Biochemist: How does a nanobody grip a surface that mixes greasy helices and loops with charged side chains and β-strands? The target is a PH domain-containing protein from Cytophagales.

Target: MEKRWVDKIYTFLVDAEGQPVSKKFDLDKNVKVVHGIVMSSDKPNLLFYRGSQRIELSGEELYPEDFESKMFMSGLAVPPDQKYKSLGNGVVAGNGELKIQFKDTHNPNAAFSAYKVIIGLLCEMK

Starting nanobody: QVQLVESGGGSVQAGGSLRLSCAASGSTSRIVTMGWFRQAPGKEREGVAALNRGIGGPYYADSVKGRFTVSLDNAKNTVYLQMNSLKPEDTALYYCAALVATPLTPRLYKLTMYWGQGTQVTVSA

The predicted pose of the binder on its target:
Amino acid sequence: MEKRWVDKIYTFLVDAEGQPVSKKFDLDKNVKVVHGIVMSSDKPNLLFYRGSQRIELSGEELYPEDFESKMFMSGLAVPPDQKYKSLGNGVVAGNGELKIQFKDTHNPNAAFSAYKVIIGLLCEMK
Amino acid sequence: QVQLVESGGGSVQAGGSLRLSCAASGSTSRIVTMGWFRQAPGKEREGVAALNRGIGGPYYADSVKGRFTVSLDNAKNTVYLQMNSLKPEDTALYYCAALVATPLTPRLYKLTMYWGQGTQVTVSA
Repeated sequence: MEKRWVDKIYTFLVDAEGQPVSKKFDLDKNVKVVHGIVMSSDKPNLLFYRGSQRIELSGEELYPEDFESKMFMSGLAVPPDQKYKSLGNGVVAGNGELKIQFKDTHNPNAAFSAYKVIIGLLCEMK
Repeated sequence: QVQLVESGGGSVQAGGSLRLSCAASGSTSRIVTMGWFRQAPGKEREGVAALNRGIGGPYYADSVKGRFTVSLDNAKNTVYLQMNSLKPEDTALYYCAALVATPLTPRLYKLTMYWGQGTQVTVSA
């Protein structure tokens, strides 16, 4: 049977400067394996300069909150024709949750205004 | 494959300036970010400055903001680090790094980081 892969989109608003945001999203029970992840924003500049995050998928840490991740793994580093960062062999969904710990941090290169963070998962369905 | 060659390191007195260069060769069309890391003796490697080819401006570590400037010559695939007002604390082996996005499928890519061999910067009091 041919695999069916779909985009699953999760969003949250950053509406206060410097406020941490904690979010948990339940994965669709029909998701079998998550193969890719992408982070984006309606204001990509703000996400790039101000955002830092820790993302866990079904207990597996994908974007640790560290300096290297901030410099090279923002959603803005990827060419437009390559949509999702591979999660290698994939993350089995199980009783999975997408957990996000996000923090907006002051940056003189990007003055704060409210922005939306968008997380996409490329999911293999049952 | 991407190869990175750094140059421009050396010794200067505190308050001085140096300009580092890093030329990328090989399969450079998929480089999405170029930047600089450094490692002082007994310390972990830390990010210094980086420049994405996409949206946004350069990124700098807090310890170098206002003193260092990163720039990119896309035609030469060369990244530069202008280091001004150098301090003894800036003494380190400086590495050029390139982040390459390699397609795996039409919808997936992987990120691979390539490193140069490093160039020494020594700042004396």

Structural biologist: It has to reconcile shape, charge and hydrogen bonding. All the structures and outcomes here are model predictions, untested by experiment. Numbering runs sequentially along each chain, with no antibody scheme. Each step alters the template, meaning the best design so far.

Biochemist: Suppose we change the binder's glycine 54 to arginine. This CDR2 glycine has no steady target contact. What happens to binding?

Structural biologist: It likely improves, and this becomes the template. Arg54 lies against the target's Ala77, while binder Ile55 gains contact with Leu76 and Tyr59 with Tyr49. The long side chain may help seat CDR2 against the target loop.

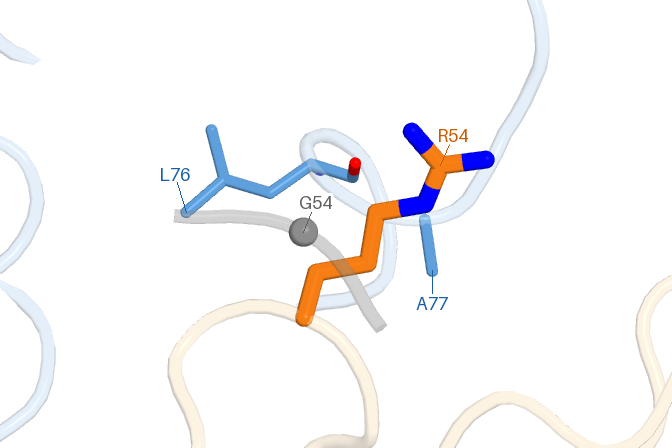
Glycine 54 to arginine near Leu76 and Ala77, with the old side chain gray, the new one orange and target residues blue. Only one of the repeated predictions is pictured each time, with dashes for its possible hydrogen bonds; the description keeps to bonds found in a majority of the models.

Biochemist: Nearby, Gly57 grazes the target's Phe48 and Tyr49. I claim that changing glycine 57 to methionine leaves binding about equal. True or false?

Structural biologist: True, as modelled, so the template stays. Met57 reaches target Asn45, Phe48, Tyr49 and Leu76, but binder Tyr59 loses Tyr49, which may cancel the gain.

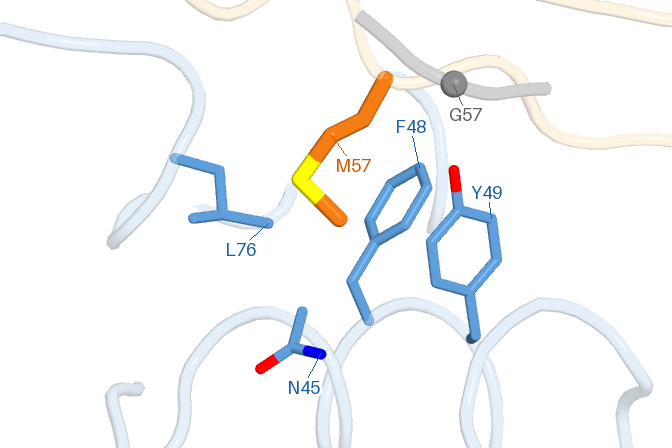
Glycine 57 to methionine, with target Asn45, Phe48, Tyr49 and Leu76.

Biochemist: The next step combines glycine 35 to valine, isoleucine 55 to leucine, glycine 57 to methionine and tyrosine 59 to phenylalanine. On the target, Gly35 of CDR1 brushes Met71, Ile55 meets Leu76, Gly57 skims Phe48 and Tyr49, and Tyr59 contacts those two plus Phe67 and Lys70. Does this enhance binding?

Structural biologist: Yes, by prediction, and all four carry forward. Val35 meets Phe67, Met57 covers the same patch as before, and Leu55 and Phe59 keep their predecessors' partners, though binder Phe37 and Met113 lose Met71. More nonpolar surface plausibly suits these aromatic helices, but no single change can take the credit.

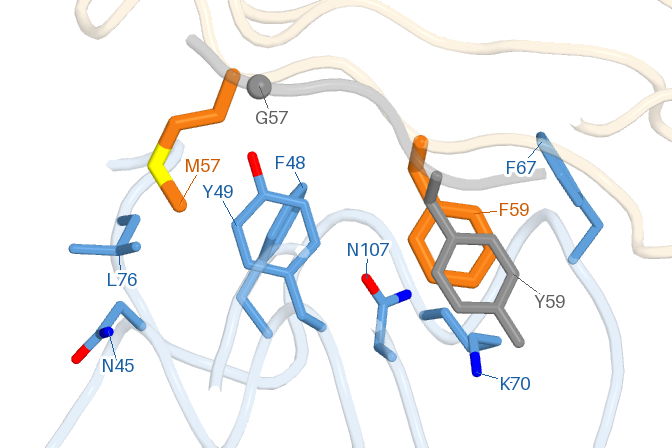
Tyrosine 59 to phenylalanine and glycine 57 to methionine, with target residues including Phe48, Tyr49, Phe67 and Leu76.

Biochemist: In CDR3, Leu99 rests on the target's Met71. What if we change leucine 99 to aspartate?

Structural biologist: Binding probably weakens greatly, and no reliable complex emerges. Burying a carboxylate against methionine would cost hydration with little in return.

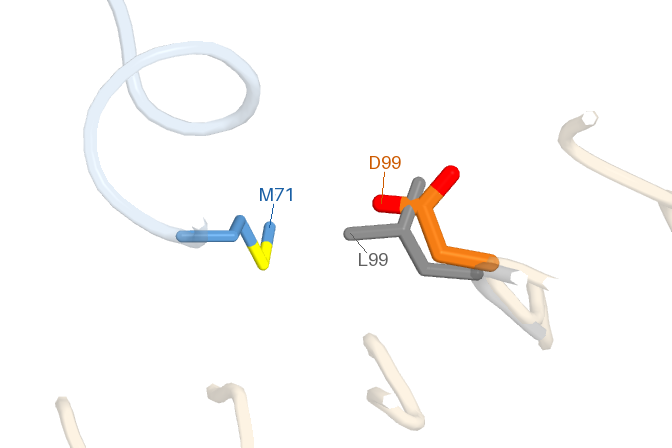
Leucine 99 to aspartate beside target Met71, with the variant laid onto the template's pose.

Biochemist: Now take asparagine 52 to aspartate, arginine 107 to leucine, tyrosine 109 to aspartate and leucine 111 to tyrosine. Asn52 grazes target Leu76 and Ala77. Arg107 salt-bridges to Asp7, touches Leu122 and pairs backbones with Tyr84. Tyr109 lies along Val78 and Gln82 through Lys85, pairing backbones with Tyr84 and Ser86. Leu111 contacts Phe72 and Lys85. Is binding about equal?

Structural biologist: No, it is predicted to be far worse, with no dependable placement of the binder. Leucine cannot form the salt bridge, which may contribute, but the changes cannot be separated.

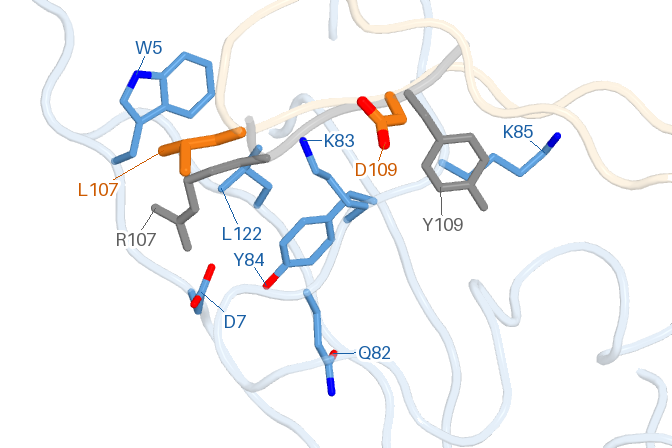
Tyrosine 109 to aspartate and arginine 107 to leucine, with target residues including Asp7, Tyr84 and Leu122.

Biochemist: Another combination is valine 32 to proline, asparagine 52 to aspartate, leucine 104 to isoleucine and tyrosine 109 to asparagine. Val32 in CDR1 touches target Ala77, Leu104 brushes Ser86, and Asn52 and Tyr109 sit as just described. Does this strengthen binding?

Structural biologist: No, computed binding falls sharply. Pro32 has no steady contact, Asp52 only skims Leu76, and Ile104 still brushes Ser86. Asn109 keeps the backbone hydrogen bonds without the tyrosine's packing. Lost contact or the new charge could matter, but no culprit is isolated.

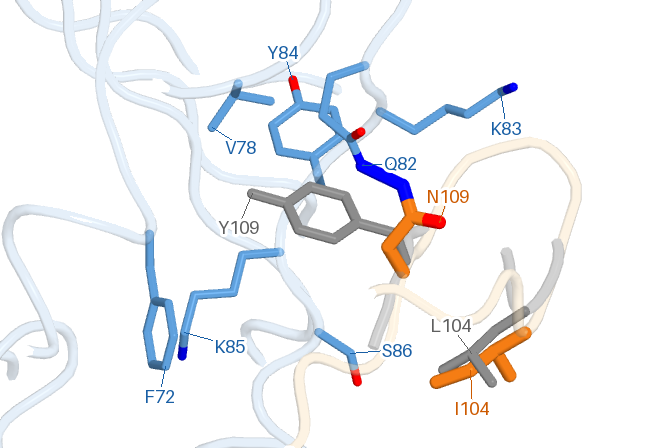
Tyrosine 109 to asparagine and leucine 104 to isoleucine, with target Phe72, Val78 and Gln82 through Ser86.

Biochemist: Binder Leu108 nestles among the target's Trp5, Tyr84, Ser86 and Leu122. Suppose we change leucine 108 to tyrosine?

Structural biologist: Expect much weaker binding, with no convincing docked structure. The niche probably fits a compact aliphatic group more readily than a long, rigid phenol.

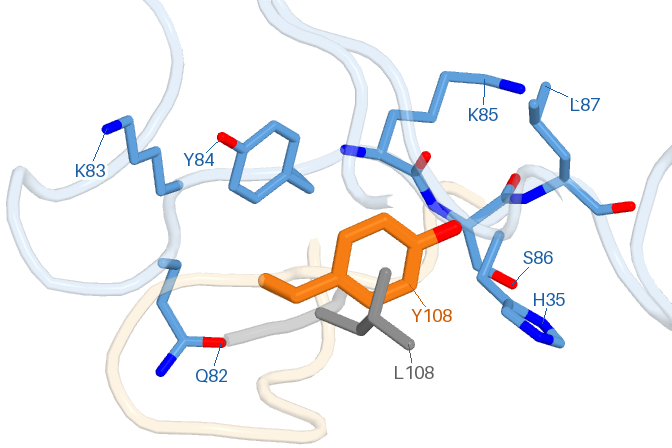
Leucine 108 to tyrosine, laid onto the template's pose, with target His35 and Gln82 through Leu87.

Biochemist: Back to Arg107 and its target partners Asp7, Tyr84 and Leu122. Changing arginine 107 to serine makes little difference: true or false?

Structural biologist: False; the variant is predicted to bind far worse. Ser107 retains the backbone bond to Tyr84 but loses the salt bridge and Leu122, suggesting that the side chain supplies much of the grip.

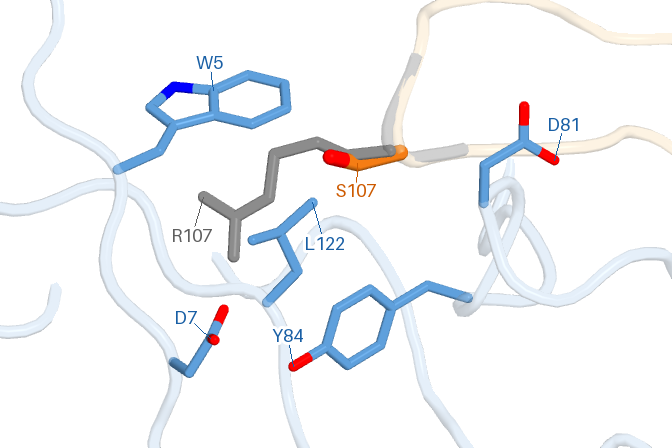
Arginine 107 to serine, with target Trp5, Asp7, Asp81, Tyr84 and Leu122.

Biochemist: Ala50 in CDR2 sits against target Phe67 and Met71. Does changing alanine 50 to tryptophan enhance binding?

Structural biologist: No, modelled binding drops steeply, and the binder finds no reliable position. There is probably no room for an indole where a methyl already meets the helix.

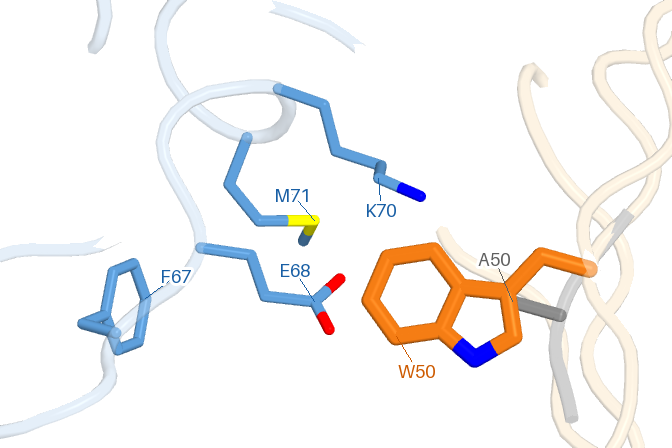
Alanine 50 to tryptophan, with target Phe67, Glu68, Lys70 and Met71.

Biochemist: What would changing arginine 107 to threonine do, at that same site beside target Asp7, Tyr84 and Leu122?

Structural biologist: It would probably weaken binding severely. Thr107 keeps only the backbone bond, while binder Leu108 loses Trp5 and Met113 loses Glu68. Like serine, threonine seems to lack the necessary reach and charge.

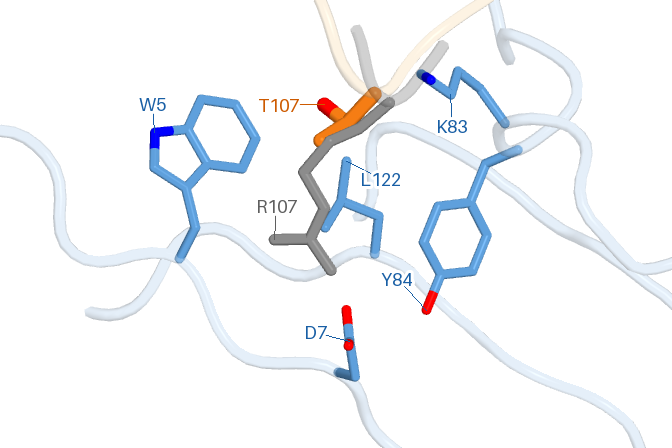
Arginine 107 to threonine, with target Trp5, Asp7, Lys83, Tyr84 and Leu122.

Biochemist: Leu104 in CDR3 only brushes the target's Ser86. I claim that changing leucine 104 to valine leaves binding about equal.

Structural biologist: False; predicted binding is worse. Val104 still brushes Ser86, and binder Leu108 even gains His35, so the contacts don't explain the decline.

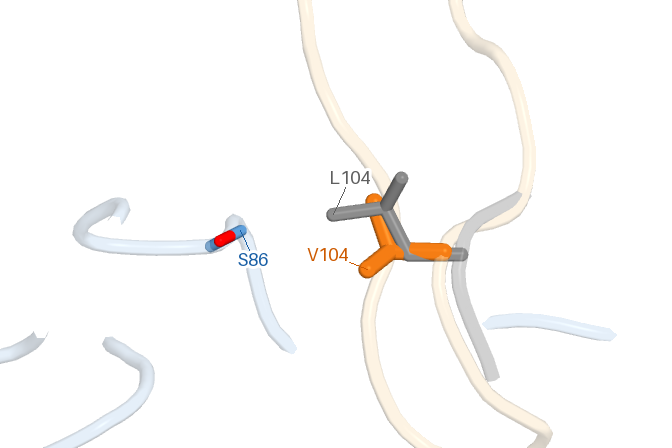
Leucine 104 to valine beside target Ser86.

Biochemist: Met113, also in CDR3, leans on target Glu68. Does changing methionine 113 to aspartate improve binding?

Structural biologist: No, the prediction is far worse, with no trustworthy complex. Two neighbouring carboxylates would likely repel, whereas neutral methionine can lie along the glutamate.

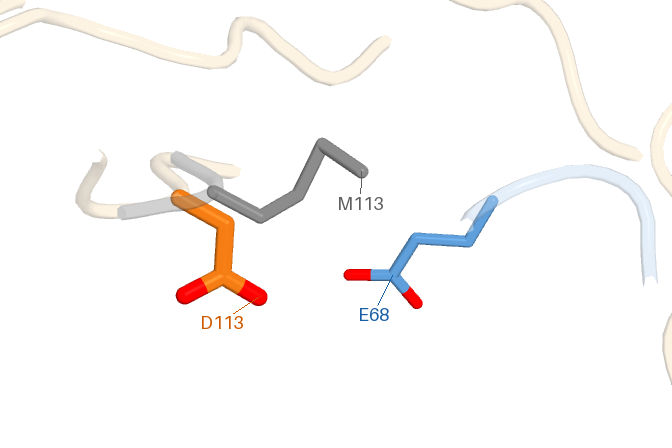
Methionine 113 to aspartate beside target Glu68, with the variant laid onto the template's pose.

Biochemist: Suppose we change tyrosine 109 to threonine. The tyrosine covers target Val78 and Gln82 through Lys85, with backbone bonds to Tyr84 and Ser86. What happens?

Structural biologist: Binding likely improves, and this becomes the template. Thr109 keeps both backbone partners and hydrogen-bonds to Gln82, while binder Asn52 settles onto Leu76 and Leu111 onto Val78. Threonine favors extended backbones, which may suit this strand-like pairing. The earlier aspartate and asparagine came with other changes, so they never showed that the ring is needed.

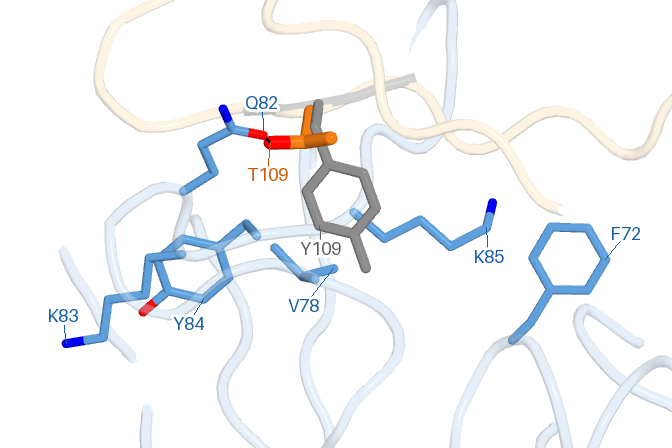
Tyrosine 109 to threonine, with target Phe72, Val78 and Gln82 through Lys85.

Biochemist: Return to Ala50, against target Phe67 and Met71. Changing alanine 50 to threonine gives about equal binding: true or false?

Structural biologist: False; computed binding is much worse, and the docking is uncertain. Together with tryptophan, this suggests a tight, nonpolar spot that resists even a modest polar enlargement.

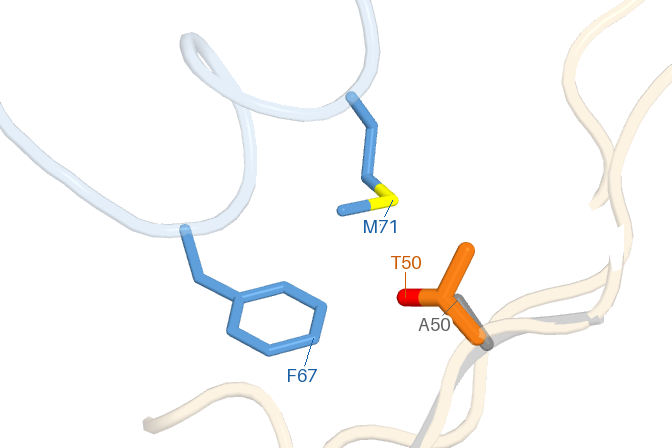
Alanine 50 to threonine, laid onto the template's pose, with target Phe67 and Met71.

Biochemist: Does changing arginine 107 to glutamate enhance binding, given the arginine's contacts with target Asp7, Tyr84 and Leu122?

Structural biologist: No, it is expected to reduce binding drastically, and no credible complex appears. Charge reversal presumably turns attraction to Asp7 into repulsion.

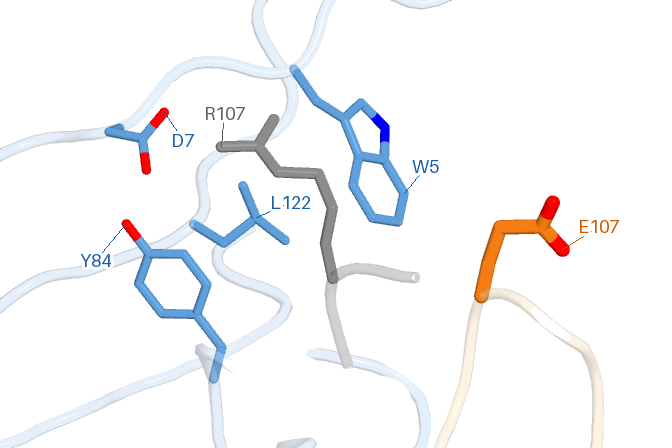
Arginine 107 to glutamate, laid onto the template's pose, with target Trp5, Asp7, Tyr84 and Leu122.

Biochemist: Which design is best overall?

Structural biologist: The one carrying Val35, Arg54, Leu55, Met57, Phe59 and Thr109. It is predicted to bind far better than the start, with a confidently modelled interface.

Final nanobody: QVQLVESGGGSVQAGGSLRLSCAASGSTSRIVTMVWFRQAPGKEREGVAALNRRLGMPFYADSVKGRFTVSLDNAKNTVYLQMNSLKPEDTALYYCAALVATPLTPRLTKLTMYWGQGTQVTVSA

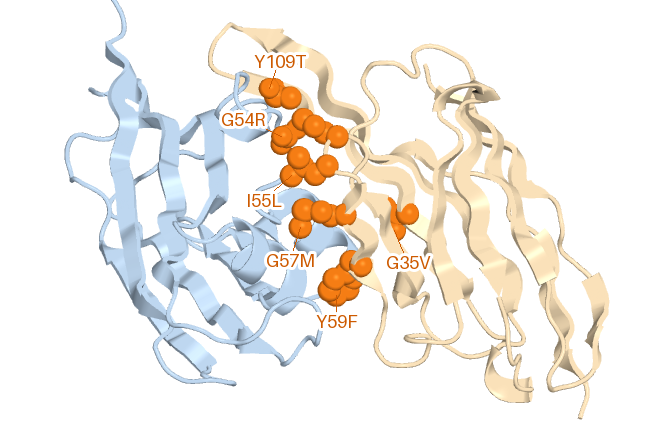
The whole final complex, with the target pale blue, the binder pale orange and side chains that differ from the start as orange spheres.

Biochemist: So what does this target want from a binder?

Structural biologist: Along its strands, the predictions favor backbone pairing with Tyr84 and Ser86, supported by three binder side chains: long, positive Arg107 for Asp7, aliphatic Leu108 between Trp5 and Leu122, and small, hydrogen-bonding Thr109 for Gln82.

Over the target's helices and adjoining loop, they favor nonpolar cover from the binder's Val35, Leu55, Met57 and Phe59, supported as a group, along with Leu99 and Met113. Arg54 is favored at the loop, where it ends up against the target's Pro80.

In the binder, they argue against enlarging Ala50, putting tyrosine at 108, trimming Leu104 to valine, shortening Arg107, or placing acids at 99, 107 or 113.